Side-chain changes in a minibinder against a putative signaling protein from unclassified Clostridia

The binder covers a two-part surface on its target, a putative signaling protein from unclassified Clostridia. One part is a helix near the target's N-terminus that presents aliphatic and aromatic side chains. The other is a largely hydrophobic patch of strands, bordered by loops containing glycine and arginine. The binder is a 69-residue protein with three helices.

Target sequence: MGLLSNLERGLENYIEGIFKNRAKASKKKRSPKKESDFQIPKLVVIAGPHRGETFFLKEGETFIGRIEGAPQEHYIILKDNSVSRRHAKVQFSGGKVSIHDLGSTNGVYINGHRIKSKILEPKDIISLGRTVLIFEVE

Starting binder sequence: SDRDRFYRRLRELLRQMDEDEGVLFARLVMRFRAENPGISYREWNEILAEIAARLPEVRAALRRLIAAQ

Predicted starting complex, target first:
Amino acid sequence: MGLLSNLERGLENYIEGIFKNRAKASKKKRSPKKESDFQIPKLVVIAGPHRGETFFLKEGETFIGRIEGAPQEHYIILKDNSVSRRHAKVQFSGGKVSIHDLGSTNGVYINGHRIKSKILEPKDIISLGRTVLIFEVE
Amino acid sequence: SDRDRFYRRLRELLRQMDEDEGVLFARLVMRFRAENPGISYREWNEILAEIAARLPEVRAALRRLIAAQ
């Protein structure tokens, strides 16, 4: 193991060390700030194959996956081989947005936690396969 | 707000990365946030500022982690 490998290893430890040095804060519940005005909810892709795309959510159900379903359904189609054909659904009703895992192979992750369903809060980060999205409200 | 700045800085960093780097970086941030829920947005902004100041080195580390898969 040469000097260059030690520097590279040190940098990897530096990245993890930055995170670890901030880890001494006490555990507390995540309490994201609620918007005072509810506007149009959206999912913005921040990493992965669709980076930069924005999907505005319509009232009712929107399905997320690699394929379309029935013609009356709303879809977000992700061209990501790690996303199941019908991976998740999003329900927008009563001013609230929830996301539900539809038995996907790789799961639905919200802020690093695998979930079966969750009511989304503004700025929640959602991971489906290699696609990472943020929930925003305008 | 510190929250708005955090998300702005995260997105700015991700835009400067290629696709594989961005996926890994986003996952690391999410995992570290999940494991450390008490870190404030102010502290997160300091972390992201340090990462931004050394972005070429951070990207090289990300590429090495990707290659080690």

All structures and binding outcomes described here are computed, not measured. Each step makes one or two changes to the working design, meaning the best binder so far, and is compared with that design.

Step 1. Changing glutamate 19 to leucine and alanine 61 to glutamate leaves a much weaker predicted binder. In the working design, Glu19 in helix 2 lies against target Gly48 and Pro49 and forms a salt bridge with target Arg130, while Ala61 in helix 3 only grazes target Leu11. The variant has no reliable placement on the target. Losing the salt bridge and bringing a charge near a hydrophobic residue are both plausible causes, and neither change is kept.

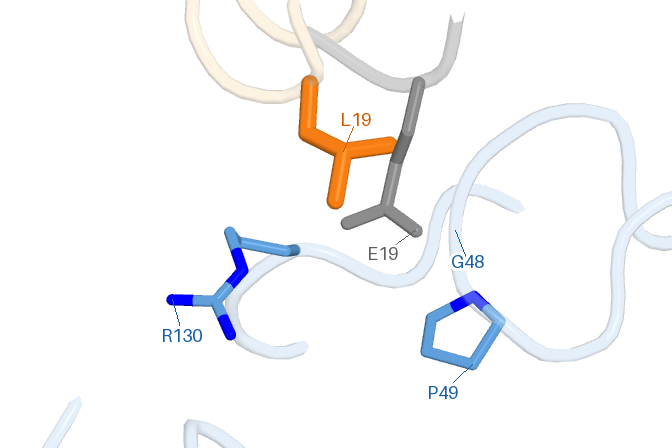
Binder glutamate 19 to leucine, with the old side chain in gray, the new one in orange, and target Gly48, Pro49 and Arg130 in blue. These views use one predicted model apiece and draw its polar contacts as dashes; a bond that most other predictions lack is treated as absent in the text.

Step 2. Changing leucine 14 to glutamate and alanine 61 to phenylalanine leaves the modelled hold on the target far looser. Binder Leu14 in helix 1 rests on target Ile46, and its backbone hydrogen-bonds to target Arg51. The variant's bound arrangement is uncertain. A carboxylate would suit the isoleucine poorly, and a phenyl ring at position 61 might crowd the target helix, but these effects cannot be separated. Both changes are dropped.

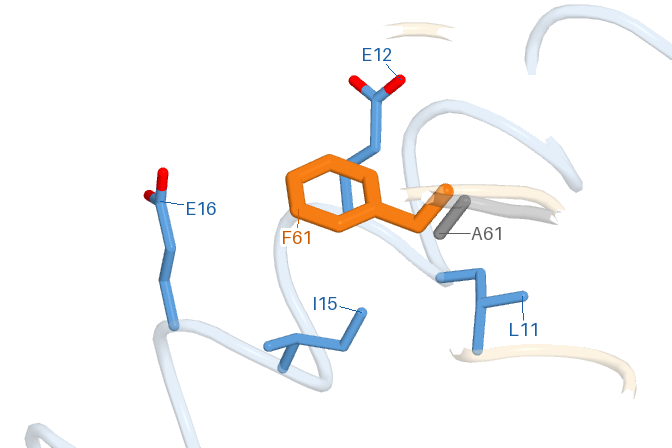
Binder alanine 61 to phenylalanine, overlaid on the earlier design's pose, with target Leu11, Glu12, Ile15 and Glu16.

Step 3. Per the model, changing glutamate 19 to asparagine and arginine 54 to leucine probably impairs recognition of the target severely. Asparagine is polar but lacks the charge with which binder Glu19 pairs with target Arg130. Leucine replaces a long helix 3 side chain that lies against target Tyr14. No dependable complex emerges, either change could be responsible, and the working design stands.

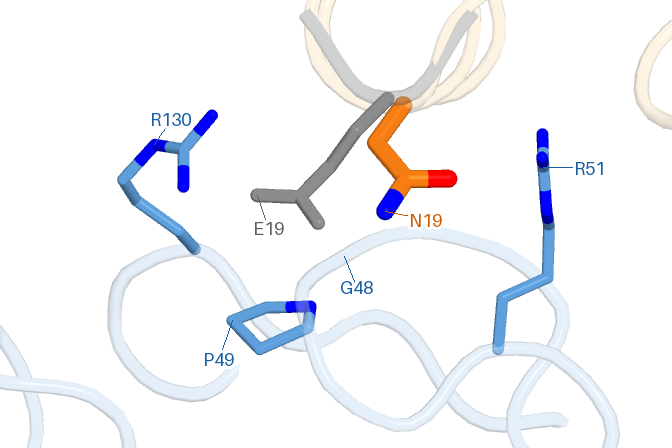
Binder glutamate 19 to asparagine, overlaid on the earlier design's pose, with target Gly48, Pro49, Arg51 and Arg130.

Step 4. If arginine 64 is changed to asparagine, the computed verdict for binding is impairment. Binder Arg64, late in helix 3, has no persistent contact with the target, and asparagine merely brushes target Leu7, so the contacts do not explain the loss. Asparagine's low helix propensity may contribute. Arginine is retained.

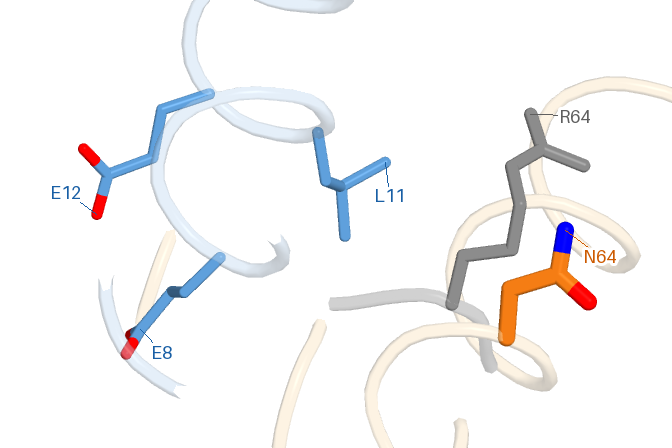
Binder arginine 64 to asparagine, with target Glu8, Leu11 and Glu12.

Step 5. With arginine 54 changed to lysine, predicted affinity probably sinks below that of the working design. Lysine keeps the positive charge and still lies against target Tyr14, and binder Val58 gains contact with the same ring. One inference is that the flat guanidinium group of arginine suits the tyrosine in a way that charge alone does not reproduce. The change is not kept.

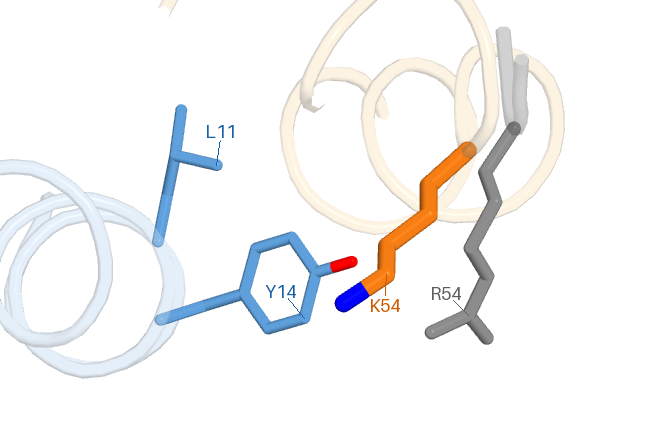
Binder arginine 54 to lysine, with target Leu11 and Tyr14.

Step 6. The variant combining aspartate 20 to glutamate with glutamate 50 to leucine shows a loss in computed affinity. Binder Asp20 forms a salt bridge with target Arg130, whereas the longer glutamate hardly meets it. At binder position 50, leucine preserves the packing against target Ile18 but gives up the salt bridge to target Arg22. The lost ion pairs plausibly outweigh a new contact between binder Glu43 and target Ser26, although their shares are unknown. Neither change carries forward.

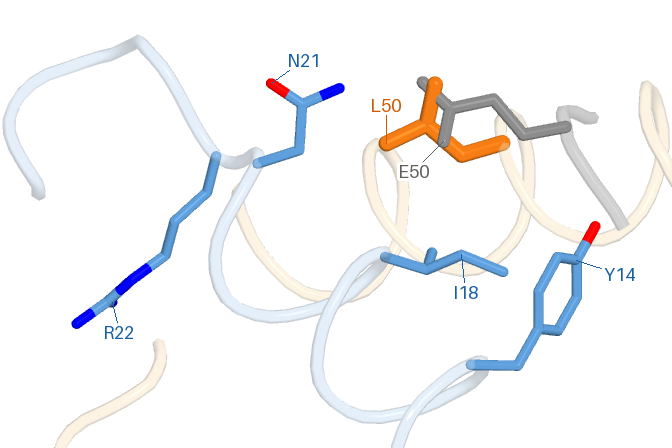
Binder glutamate 50 to leucine, with target Tyr14, Ile18, Asn21 and Arg22.

Step 7. Changing glutamate 19 to tryptophan leaves a binder expected to be far weaker. The variant finds no convincing position on the target, and here the effect belongs to position 19 alone. Leucine, asparagine and tryptophan differ in size and polarity, but none can form a salt bridge with target Arg130, which suggests that the negative charge matters. Glutamate stays.

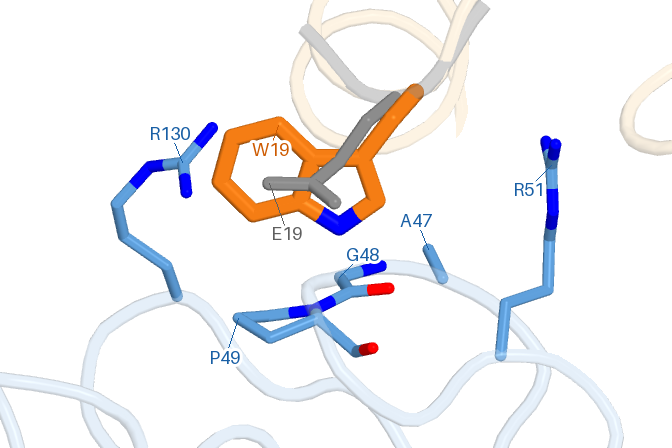
Binder glutamate 19 to tryptophan, overlaid on the earlier design's pose, with target Ala47, Gly48, Pro49, Arg51 and Arg130.

Step 8. Changing arginine 27 to alanine and arginine 64 to lysine leaves the predicted hold much looser. Binder Arg27 in helix 2 hydrogen-bonds to the backbone of target Gly129, which an alanine side chain cannot do. The variant cannot be placed reliably. Because position 64 is sensitive on its own in step 4, the loss cannot be assigned to alanine alone. Both changes are discarded.

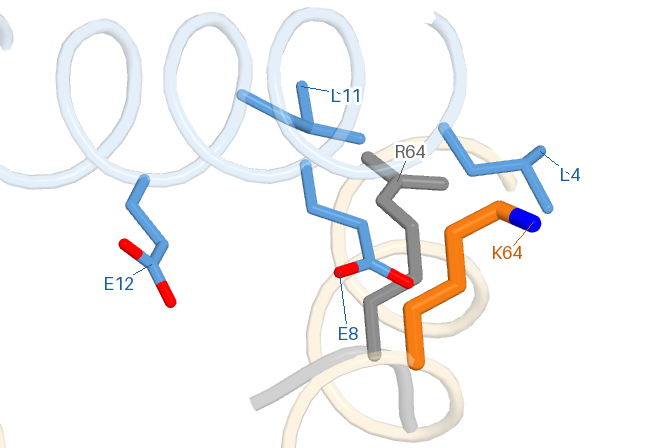
Binder arginine 64 to lysine, with target Leu4, Glu8, Leu11 and Glu12.

Step 9. Per the model, changing arginine 27 to leucine and asparagine 36 to glutamine probably leaves recognition about intact. Leucine loses the hydrogen bond to target Gly129 and only skims target Ser127 and Val132, while binder loop position 36 has no lasting contact before or after. The binder shifts, so that its Met30 meets target Tyr109 and Ser127, and its Glu50 trades the salt bridge with target Arg22 for a hydrogen bond to target Tyr14. Gains and losses may roughly cancel, and the working design is unchanged.

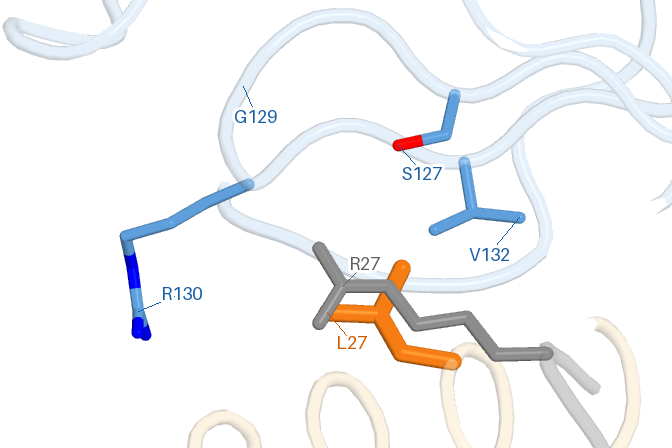
Binder arginine 27 to leucine, with target Ser127, Gly129, Arg130 and Val132.

Step 10. If alanine 34 to leucine and arginine 54 to asparagine are introduced, the predicted verdict is severe impairment. Binder Ala34 in helix 2 sits against the target loop at Gly112 and His113, where a methyl group allows close approach. The variant yields no trustworthy complex. Leucine may be too bulky for that loop, and asparagine may be too short to cover target Tyr14. Neither is adopted.

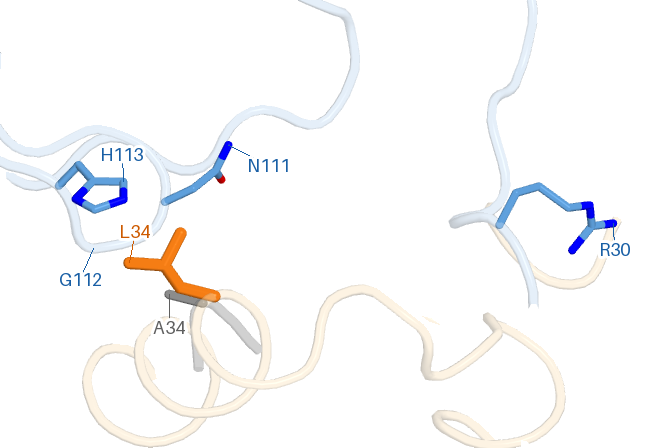
Binder alanine 34 to leucine, with target Arg30, Asn111, Gly112 and His113.

Step 11. With valine 29 changed to glutamate and arginine 64 to tyrosine, modelled affinity probably sinks far below that of the working design. Neither original residue contacts the target consistently, and the variant's placement is unresolved, so the contacts offer no explanation. An effect on the binder's own fold is possible. The pair is set aside.

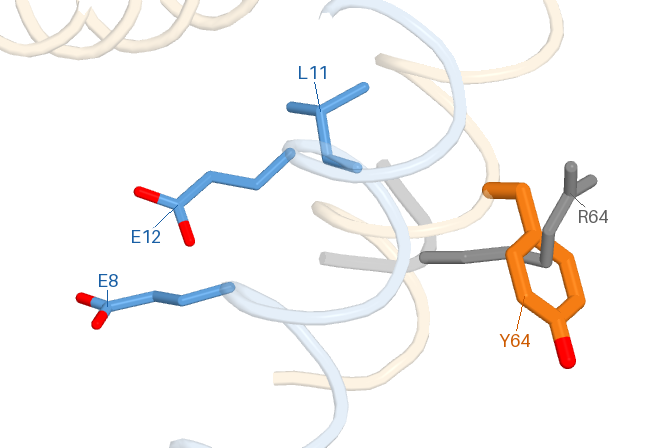
Binder arginine 64 to tyrosine, with target Glu8, Leu11 and Glu12.

Step 12. The variant combining phenylalanine 32 to alanine with arginine 54 to phenylalanine shows a large loss in predicted affinity. Binder Phe32 in helix 2 leans on target Phe19, a contact that alanine does not maintain. The new phenylalanine at binder position 54 makes only glancing contact with target Tyr14. Both changes reduce packing against aromatic residues of the target helix, a likely reason for the joint result, and neither is kept.

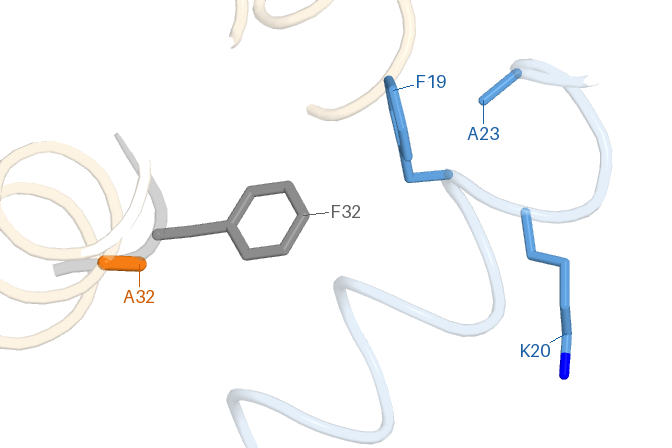
Binder phenylalanine 32 to alanine, with target Phe19, Lys20 and Ala23.

Step 13. Changing alanine 34 to threonine leaves a much weaker binder in the prediction. Alanine fits against target Gly112 and His113, whereas the threonine variant has no well-defined bound position. Together with step 10, this suggests that there is little room beyond a methyl group here. Threonine's branching may also disfavor the helix. Alanine is retained.

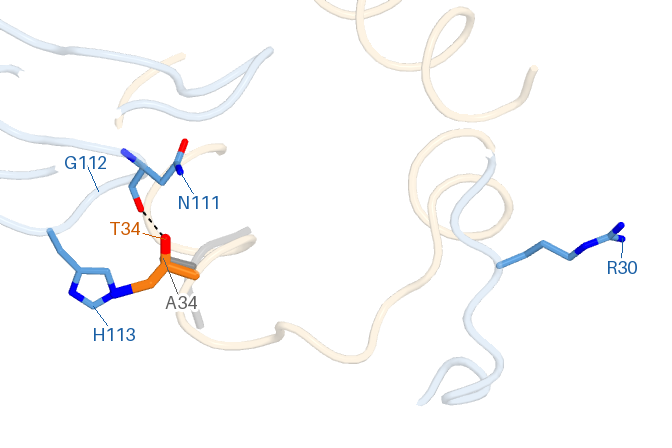
Binder alanine 34 to threonine, with target Arg30, Asn111, Gly112 and His113.

Step 14. Changing tyrosine 7 to aspartate and arginine 33 to tyrosine leaves the computed hold looser. Binder Tyr7 in helix 1 hydrogen-bonds to the backbone of target Lys123 and lies across target Lys123, Ile125 and Ile134. Aspartate gains a salt bridge to that lysine, but loses the hydrogen bond and the Ile125 contact, and brings its negative charge near target Glu136. Binder Tyr33 settles against target Asn111, which arginine only grazes, and binder Met30 reaches target Ser127. Reduced strand coverage and charge repulsion may outweigh these gains, though neither change is tested alone. Both are dropped.

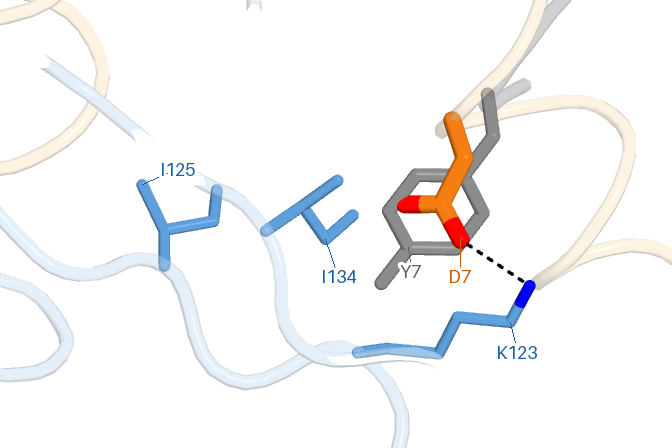
Binder tyrosine 7 to aspartate, with target Lys123, Ile125 and Ile134.

Step 15. Per the model, changing arginine 27 to histidine probably enhances recognition of the target greatly. Histidine keeps the hydrogen bond to the backbone of target Gly129, adds one to target Ser127, and rests against target Arg130. Elsewhere, binder Met30 and Val58 gain contact with target Ser127 and Tyr14, respectively, while binder Glu46 loses its salt bridge to target Arg22. The compact ring seems to fit this site better than arginine while offering hydrogen bonds that alanine and leucine cannot. This variant becomes the working design.

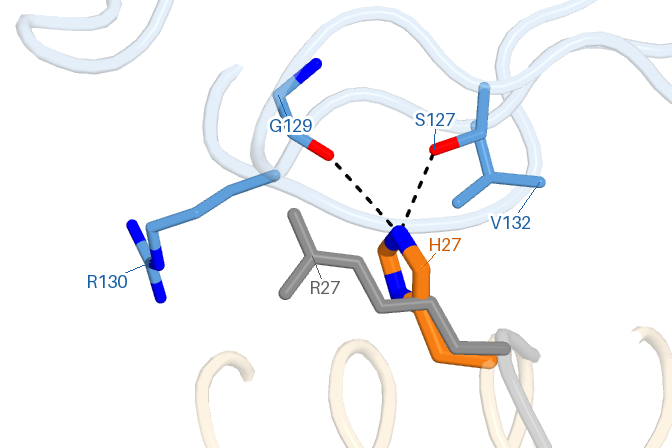
Binder arginine 27 to histidine, with target Ser127, Gly129, Arg130 and Val132.

Step 16. If arginine 3 to glutamate and phenylalanine 32 to isoleucine are introduced, the modelled verdict is improvement. Binder position 3 loses a hydrogen bond to the backbone of target Pro122 but stays against target Lys123, which now forms a salt bridge with binder Asp4. Binder position 32 moves from target Glu16 and Phe19 to target Ile15 and Phe19, and binder Glu46 regains its bridge to target Arg22. Removing a positive charge beside a lysine could help, as could the more hydrophobic contact, so neither change takes sole credit. Both enter the working design.

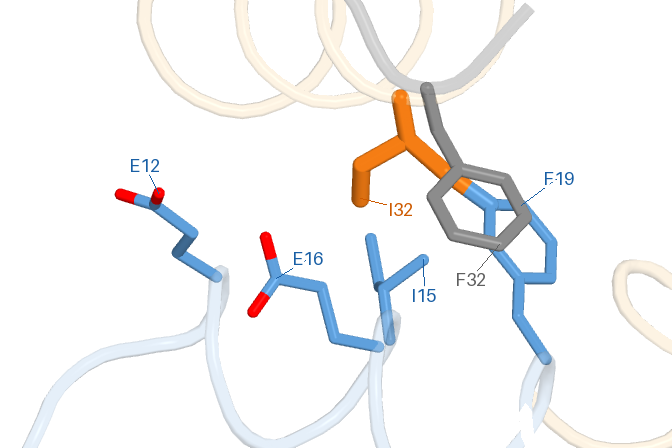
Binder phenylalanine 32 to isoleucine, with target Glu12, Ile15, Glu16 and Phe19.

Step 17. With methionine 30 changed to glutamine and leucine 48 to phenylalanine, predicted affinity probably rises above that of the working design. Binder Met30 touches target Asn111, Gly112, Ile125 and Ser127, of which glutamine retains only Ile125. Binder His27 also loses its hydrogen bond to target Ser127 and its packing against target Arg130. Position 48 in binder helix 3 has no persistent target contact in either form. The contacts do not explain the gain, although phenylalanine might improve packing within the binder. Both changes carry forward.

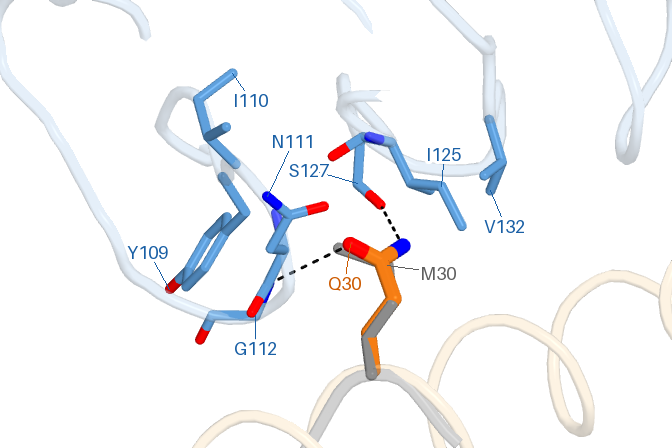
Binder methionine 30 to glutamine, with target Tyr109, Ile110, Asn111, Gly112, Ile125, Ser127 and Val132.

Step 18. The leucine 65 to glutamate variant shows essentially no change in computed affinity. Binder Leu65, near the end of helix 3, lies against target Leu7, Glu8 and Leu11, whereas glutamate only brushes the target stretch from Leu7 to Leu11. Close packing at this edge of the interface therefore appears to contribute little. The working design keeps leucine.

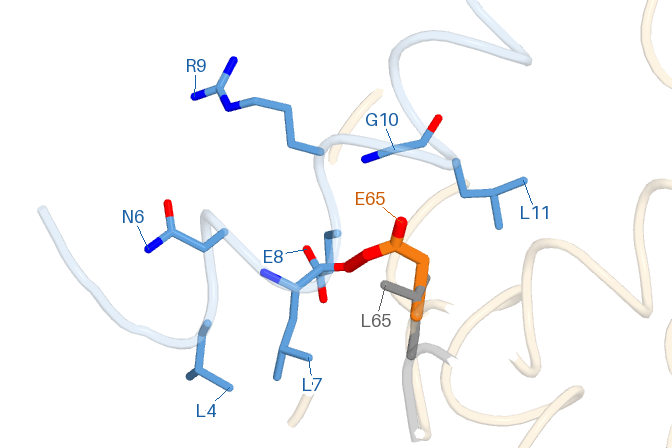
Binder leucine 65 to glutamate, with target Leu4, Asn6, Leu7, Glu8, Arg9, Gly10 and Leu11.

The best design overall is the one from step 17. It carries arginine 3 to glutamate, arginine 27 to histidine, methionine 30 to glutamine, phenylalanine 32 to isoleucine and leucine 48 to phenylalanine. It is predicted to bind far better than the starting design, and its interface is modelled with confidence.

Final binder sequence: SDEDRFYRRLRELLRQMDEDEGVLFAHLVQRIRAENPGISYREWNEIFAEIAARLPEVRAALRRLIAAQ

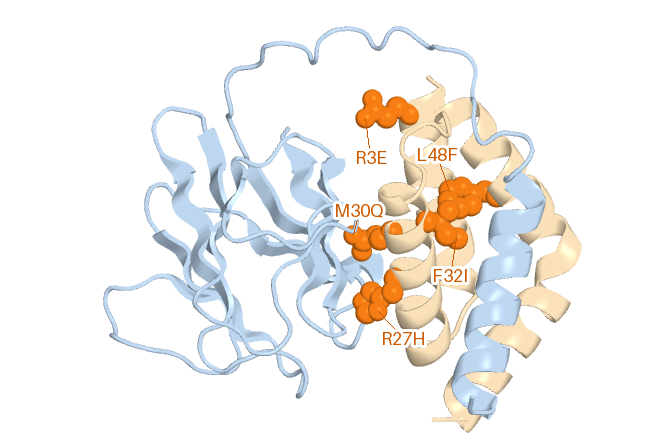
The whole final complex, with the target in pale blue, the binder in pale orange, and side chains that differ from the start as orange spheres.

Against the target's loops, the predictions favor specific side chains on binder helix 2. Single changes support histidine at 27, hydrogen-bonded to the backbone of target Gly129; glutamate at 19, paired with target Arg130; and a small alanine at 34, against target Gly112 and His113. Paired changes suggest keeping binder Asp20 for target Arg130, along with Tyr7 and Leu14 to cover the isoleucines of the target strands. Binder Arg11, Val23 and Ala26 also contact these strands but are untested.

Along the target helix, the predictions favor arginine at binder position 54, which hydrogen-bonds to target Tyr14 in the final complex, and a sizeable hydrophobic residue at 32, where isoleucine ends up against target Ile15. Binder Glu3, finally paired with target Arg30, is supported only together with Ile32, and binder Gln30 only together with Phe48. The predictions disfavor removing the charge at binder position 19, enlarging position 34 and, less certainly, placing acids at 7 or 14. They also caution against replacing binder Arg64, despite its lack of a lasting contact with the target.